Engineer: How does a nanobody grip a surface where greasy side chains lie among charged ones, covering the former without stranding the latter? The target is the tRNA threonylcarbamoyladenosine biosynthesis protein TsaE from a Marinimicrobia bacterium: MKKDIDFGISYGINETIQFGKKLAKIIEPGDVFKLEGDLGAGKTTFIKGVVNALGYNGIVSSPTYTLINEYNINPKIVHIDCYREQNIDRWFFLGINDYFDDNSIIFIEWPEILESIIPINKSYKIRIKSIGNNKRDIRFSL

The starting nanobody is: DVQLQESGGGLVQAGGSLRLSCAASGSTNSILMMGWWRQAPGKEREFVARIAVRDRTKLADSVKGRFTISIDSAENTLALQMNRLKPEDTAVYYCFALAYNDYWGQGTQVTVSS

Folding the sequences together gives this model.
């Protein structure tokens, strides 16, 4: 399979959700997804699509202030937002290493501070770029 | 758009082998996963095998150990090696590609005689 995949152009919130639902069909426990994109680009909307397709029917919001949200379905989904916490020692104090197991699916918004501890062999990058007029260019890579 | 063309179906004796191929063309850079589903007469279409990013494979329990899915390094050509075939494997086998949309091939008949 190719290492860089053009997911396509999303023309709005509903299509961004549908791209998330497409990704859910290939996800396995232990996978780590690094979401890249500017504020408001649609990262949390994309994650909503994924977790809904995996069976979660509750509220999906960015854990900007909580840092970590857990969606308790099987497999468990862990949603991390690194925007507000840029100190790696603080993440270790919170026990971040304990979340990188083979039984959870992990989504990380603003992943740069955690790059050194993310397992490379199970990590993927999702890049969402606003291109105007409510359009998003969504790319998936290893 | 993606176009899928299956080949390799046919008639085989129980215990025999077949190799199915599926050639993908068009917007193939958008493909996240390719796989095989099958449909026997009077039954619903069922999952057989798929291969996704990092060449990760998944097989239905009923075919584990007998079937192997692979993708050609020349790209866009999916293969299903079917060994130790049983009469229960008789079905139309459909190639599937997951991309922006769902894409299906026309199907190829596999018939396994006793």
């Amino acid at each position: 399979m190719k290492k860089d995949i053009d997911f396509g152009i999303s023309y709005g919130i509903n299509e961004t959700i549908q791209f998330g639902k497409k990704l859910a069909k290939i996800i396995e426990p232990g996978d780590v997804f690094k979401l890249e994109g500017d504020l408001g680009a649609g990262k949390t909307t994309f994650i909503k699509g994924v977790v809904n397709a995996l069976g979660y029917n509750g509220i999906v919001s960015s854990p900007t202030y909580t840092l970590i949200n857990e969606y308790n379905i099987n497999p468990k989904i862990v949603h991390i937002d690194c925007y507000r916490e840029q100190n790696i020692d603080r993440w270790f104090f919170l026990g971040i290493n304990d979340y990188f197991d083979d039984n959870s699916i992990i989504f990380i918004e603003w992943p740069e501070i955690l790059e050194s501890i993310i397992p490379i062999n199970k990590s993927y990058k999702i890049r969402i770029k606003s291109i105007g007029n409510n359009k998003r260019d969504i790319r998936f890579s290893l | 758009d993606v176009q899928l063309q299956e080949s390799g179906g046919g008639l085989v004796q129980a215990g025999g082998s077949l190799r199915l191929s599926c050639a993908a063309s068009g917007s193939t850079n958008s493909i996240l996963m390719m796989g095989w589903w099958r449909q026997a007469p009077g039954k619903e279409r069922e999952f057989v095998a798929r291969i996704a990013v990092r060449d990760r494979t998944k097989l239905a329990d009923s075919v584990k150990g007998r079937f192997t899915i692979s993708i050609d390094s020349a790209e866009n050509t999916l293969a299903l090696q079917m060994n130790r075939l049983k009469p229960e494997d008789t079905a139309v086998y459909y190639c599937f590609a997951l991309a922006y949309n769902d894409y299906w091939g026309q199907g190829t008949q596999v018939t396994v005689s006793s």

Analyst: All structures and binding effects here come from prediction, with no laboratory measurement behind them. Numbering runs sequentially along each chain, without an antibody scheme.

The binder's L32, M33, A52 and V53 gather around the target's I26, while R56 pairs with the target's E28 and D31. CDR3 lies against the target's helical F19, K22 and K25. Each variant is compared with the template, the best design so far.

Engineer: Does S30T+L32K+A99L gain or lose affinity?

Analyst: It is predicted to lose heavily, with no reliable bound arrangement. In CDR1, L32 nestles against the target's I5, F7, I26 and F140, whereas S30 and CDR3's A99 only graze the target. Burying lysine's charge in that greasy patch is a plausible cause, but the substitutions cannot be separated.

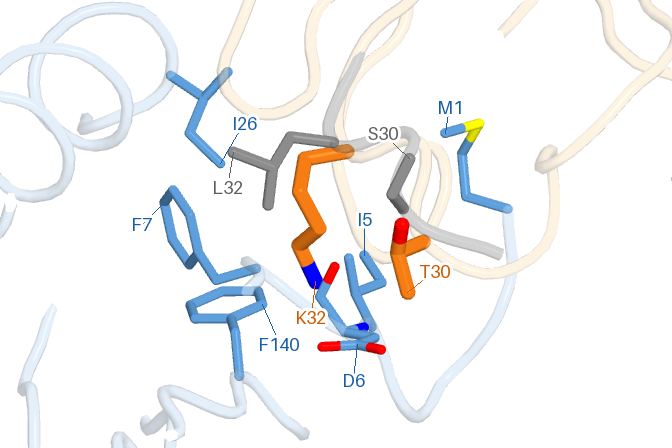
L32K and S30T are overlaid on the template's pose near target I5, F7, I26 and F140, with old side chains gray, new ones orange and target residues blue. Only one of the repeated predictions is pictured each time, with dashes for its possible hydrogen bonds; the text counts only contacts that most of the models share.

Engineer: How does A52E+Y100A+N101Y alter recognition?

Analyst: Predicted recognition improves, and this becomes the template. In CDR2, E52 keeps alanine's contact with the target's I26, although it sits near the like-charged E28. In CDR3, A100 still meets the target's F19, and Y101 brushes E15 and K22. The binder's R50 gains a hydrogen bond to the target's K25 backbone, and K58 gains a salt bridge to E28. No single substitution can take the credit.

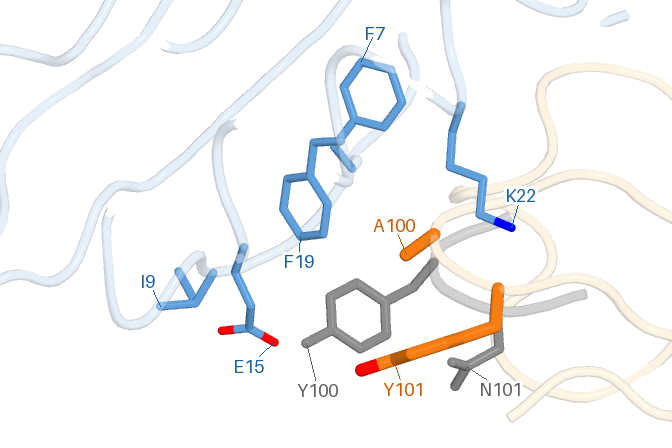
Y100A and N101Y are shown with target F7, I9, E15, F19 and K22.

Engineer: Does Y101Q favour or disfavour binding?

Analyst: Neither, by prediction, so Y101 stays. Tyrosine only skims the target's E15 and K22, and glutamine skims K22. The ring apparently contributes little at this edge.

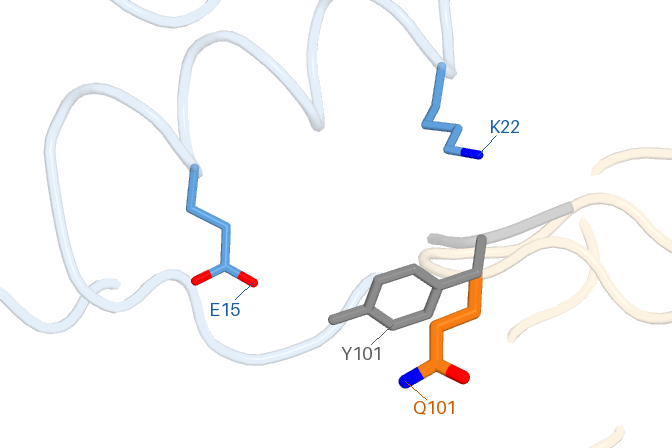
Y101Q is shown beside target E15 and K22.

Engineer: What does N29L+A100L+D102Y do to affinity?

Analyst: It lowers predicted affinity sharply, leaving no dependable pose. In the template, CDR1's N29 touches the target's K2 and bonds backbone to backbone with D6, A100 meets F19, and CDR3's D102 pairs with K22 and K25. Tyrosine cannot form those salt bridges, which may matter, though either leucine could also be responsible.

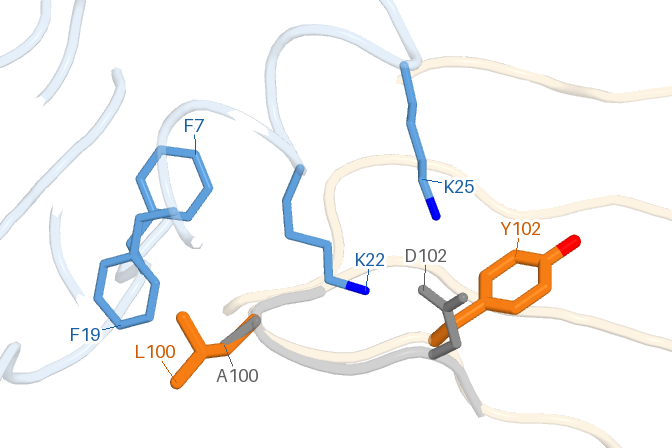
D102Y and A100L are overlaid on the template's pose near target F7, F19, K22 and K25.

Engineer: Is N29I+M33L+R56A a gain or a loss, in your view?

Analyst: Seemingly a large loss, as the prediction settles on no convincing complex. Besides altering N29, it changes M33, which rests on the target's I26, and truncates CDR2's R56. That arginine bonds to the target's I26 backbone and Y124 and pairs with E28 and D31. Alanine can do none of this, making it a suspect, though it is not isolated here.

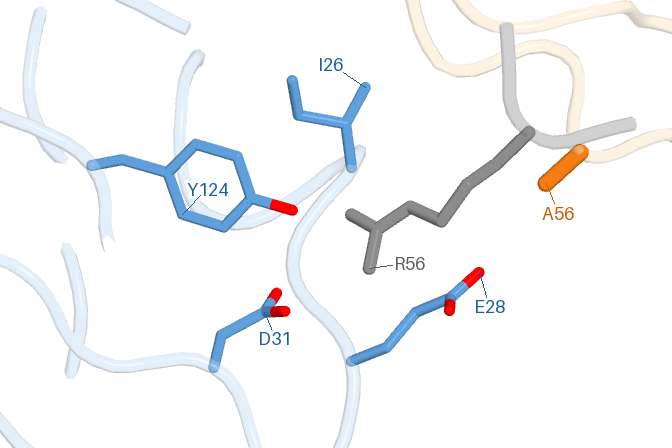
R56A is shown with target I26, E28, D31 and Y124.

Engineer: Does K58E gain or lose affinity?

Analyst: Neither; predicted affinity is conserved, and the template stands. CDR2's K58 forms a salt bridge with the target's E28, while glutamate makes no lasting contact. Other contacts shift, with the binder's V53 reaching the target's I5 and R54 trading backbone partners. The bridge seems dispensable, or the shifts compensate.

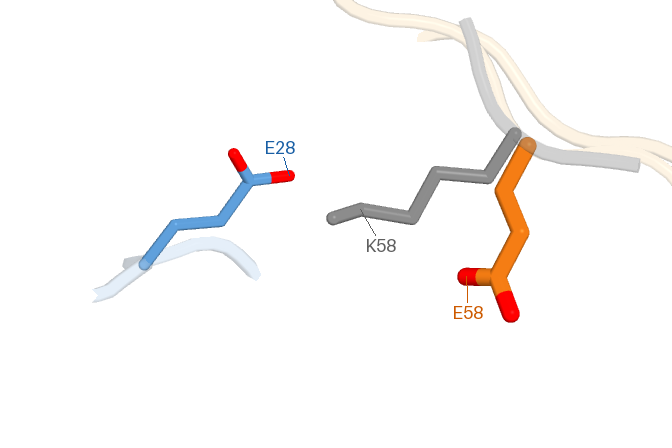
K58E is shown with target E28.

Engineer: How does K58H alter recognition?

Analyst: Predicted recognition worsens. Histidine replaces the salt bridge with a hydrogen bond to the target's E28, and the binder's R50 loses its bond to the K25 backbone. Losing the positive charge is an insufficient explanation, since glutamate is tolerated. The disturbance at R50 may contribute.

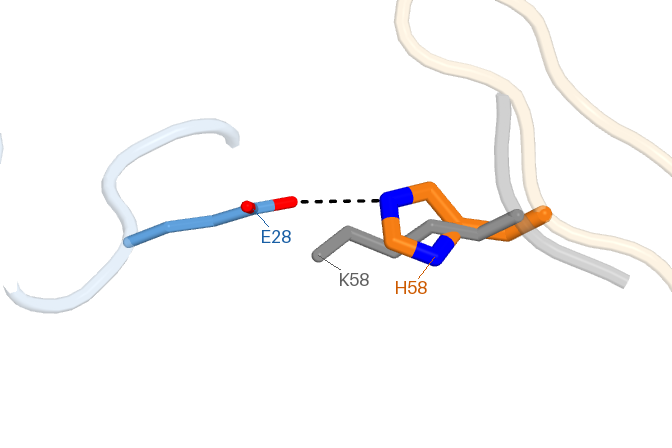
K58H is shown with target E28.

Engineer: Does A100R favour or disfavour binding?

Analyst: It favours binding in the prediction and joins the template. Alanine merely rests on the target's F19. Arginine keeps that contact, adds a salt bridge to E15 and hydrogen bonds to the I9 backbone. Its shape probably suits the spot, with a hydrocarbon stem for the ring and a charged tip for the polar partners beyond.

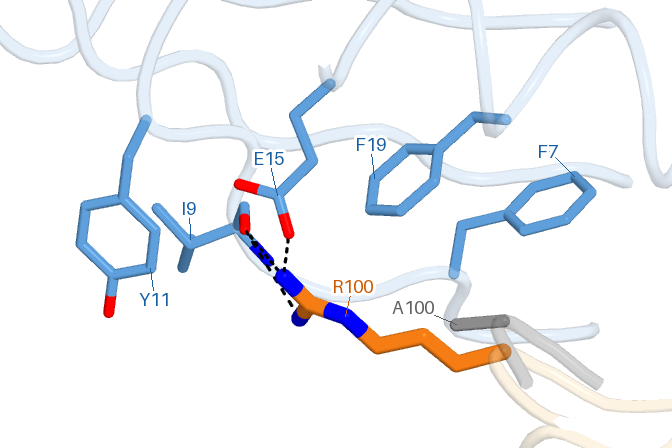
A100R is shown with target F7, I9, Y11, E15 and F19.

Engineer: What does E52N do to affinity?

Analyst: It lowers predicted affinity greatly. Asparagine still touches the target's I26 and removes the like charge near E28, which looks helpful on paper. However, the binder's R50 leaves the target's K25 backbone for E28, and the binder's T28 and R54 lose hydrogen bonds. Perhaps glutamate helps hold R50 in place, but that is an inference.

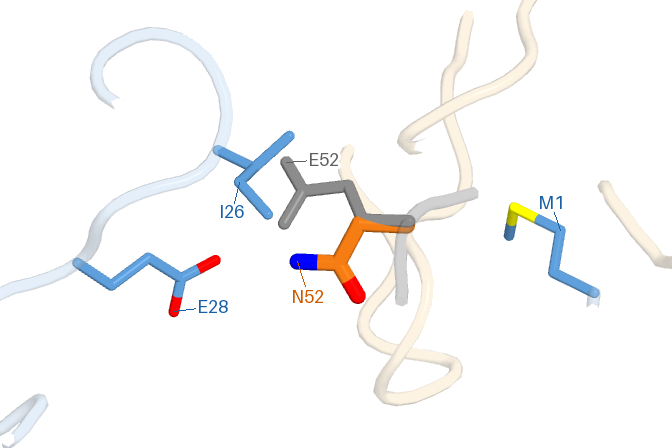
E52N is shown with target M1, I26 and E28.

Engineer: Would you call R54M a gain or a loss?

Analyst: A predicted gain, and it enters the template. In CDR2, arginine hydrogen bonds to the target's Y124 and the backbone of N121 and S123. Methionine gives these up and settles against I26, F33, Y124 and F140, while the binder's V53 picks up L142. Covering this hydrophobic cluster is probably worth more than polar bonds that water can also supply.

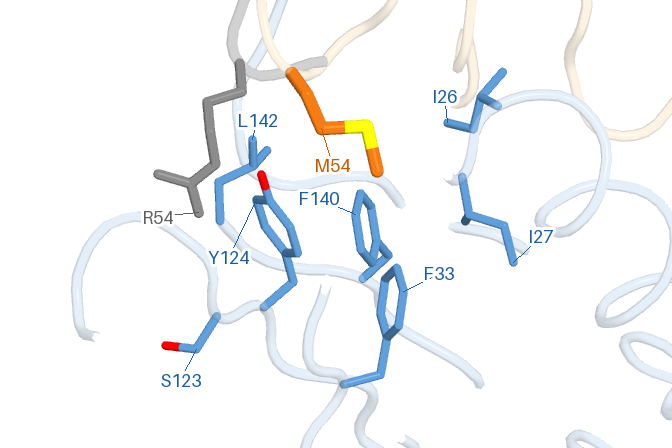
R54M is shown with target I26, F33, Y124, F140 and L142.

Engineer: Does R56L gain or lose affinity?

Analyst: It loses a great deal in the prediction, and no trustworthy pose emerges. Leucine cannot replace arginine's salt bridges to the target's E28 and D31 or its hydrogen bond to the I26 backbone. This lone substitution supports the earlier suspicion about R56A: the position appears to need a long, positively charged donor.

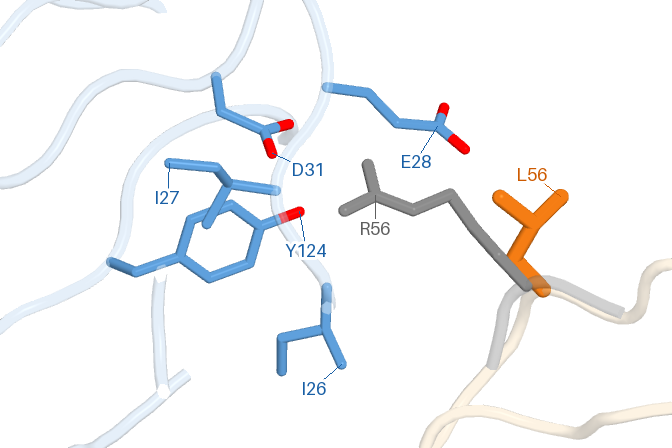
R56L is overlaid on the template's pose near target I26, E28, D31 and Y124.

Engineer: How does A99V alter recognition?

Analyst: Modelled recognition worsens. Both side chains make only glancing contact with the target's K22, and the binder's S30 even gains a hydrogen bond to the D6 backbone. The contacts do not explain the decline, though a branched residue might strain CDR3.

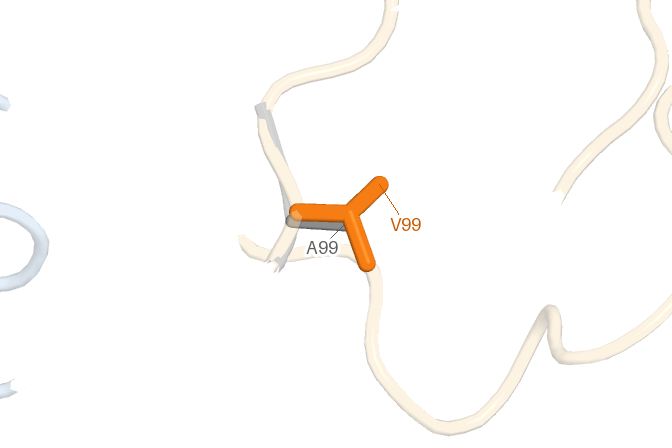
A99V is shown, with no target residue near enough to draw.

Engineer: Does I31A+L32M+L98I favour or disfavour binding?

Analyst: It strongly disfavours predicted binding. The binder's position 31 stays marginal, and CDR3's I98 meets the target's K22 and K25 as leucine does. M32 keeps F7 and K22 but exchanges I26 for L23. The binder's R50 also loses the K25 backbone, and V53 loses L142. These conservative changes may together disturb the fit, but none can be singled out.

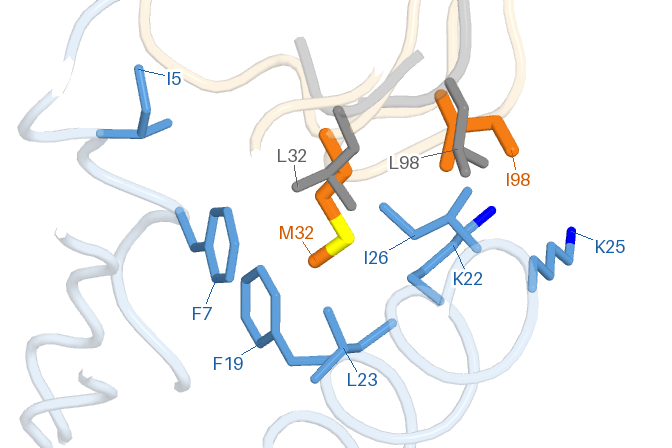
L32M and L98I are shown with target F7, K22, L23, K25 and I26.

Engineer: What does L32Y do to affinity?

Analyst: It lowers computed affinity steeply. Tyrosine retains leucine's contacts with the target's F7, K22 and I26 and adds I5, yet the binder's V53 loses L142. More contact need not mean a better fit. The larger ring may crowd the patch or bury its hydroxyl without a partner.

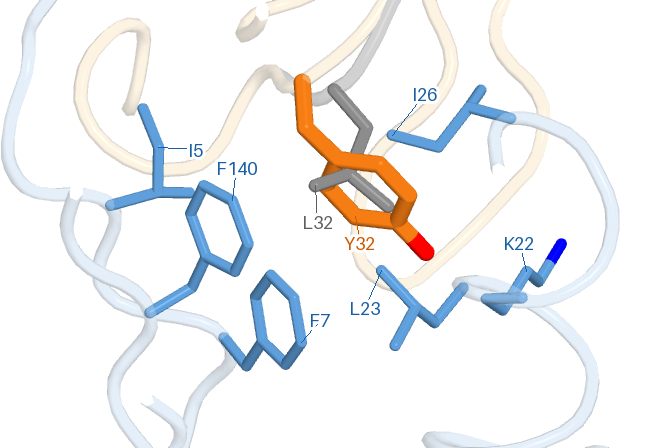
L32Y is shown with target I5, F7, K22, I26 and F140.

Engineer: Is V53S a gain or a loss, as you see it?

Analyst: Seemingly a severe loss, with no credible docking predicted. CDR2's V53 sits among the target's M1, I5, F140 and L142. Serine is smaller and polar, so it probably leaves those side chains poorly covered.

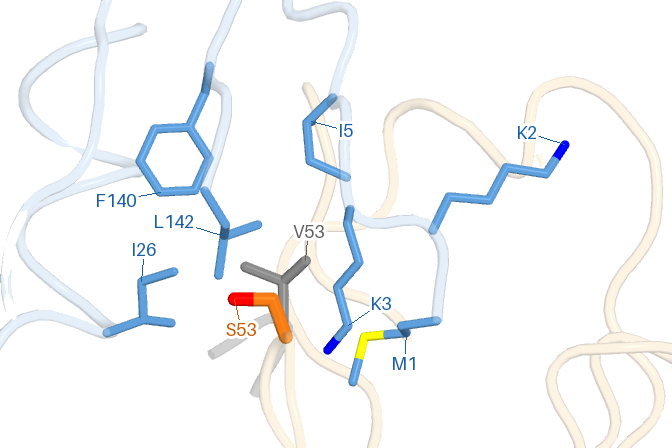
V53S is overlaid on the template's pose near target M1, I5, F140 and L142.

Engineer: Which design comes out best overall?

Analyst: The one carrying A52E+R54M+Y100R+N101Y relative to the start. It is predicted to bind far better, with a confidently modelled interface: DVQLQESGGGLVQAGGSLRLSCAASGSTNSILMMGWWRQAPGKEREFVARIEVMDRTKLADSVKGRFTISIDSAENTLALQMNRLKPEDTAVYYCFALARYDYWGQGTQVTVSS

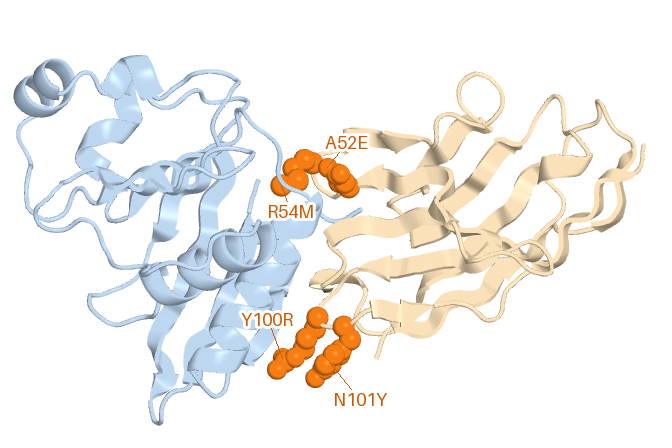
The final complex shows the target in pale blue, the binder in pale orange and the side chains that differ from the start as orange spheres.

Engineer: What does this target want from a binder?

Analyst: The predictions favour a hydrophobic centre with well-placed charges around it. The binder's L32, V53 and M54 supply fitted, nonpolar side chains for the patch that includes the target's I5, F7, I26, F33 and F140. Arginine at 56 serves the target's E28 and D31, and arginine at 100 spans F19, E15 and the I9 backbone. The binder's N29 backbone bond, L98 packing and D102 salt bridge also persist, though their individual worth is untested.

The predictions favour keeping E52 despite its acidic neighbour, and keeping position 99 small. Position 101 tolerates glutamine, and 58 tolerates glutamate but fares worse with histidine. They argue against a bulky ring at 32, a small polar residue at 53, and trading R56 for a nonpolar side chain.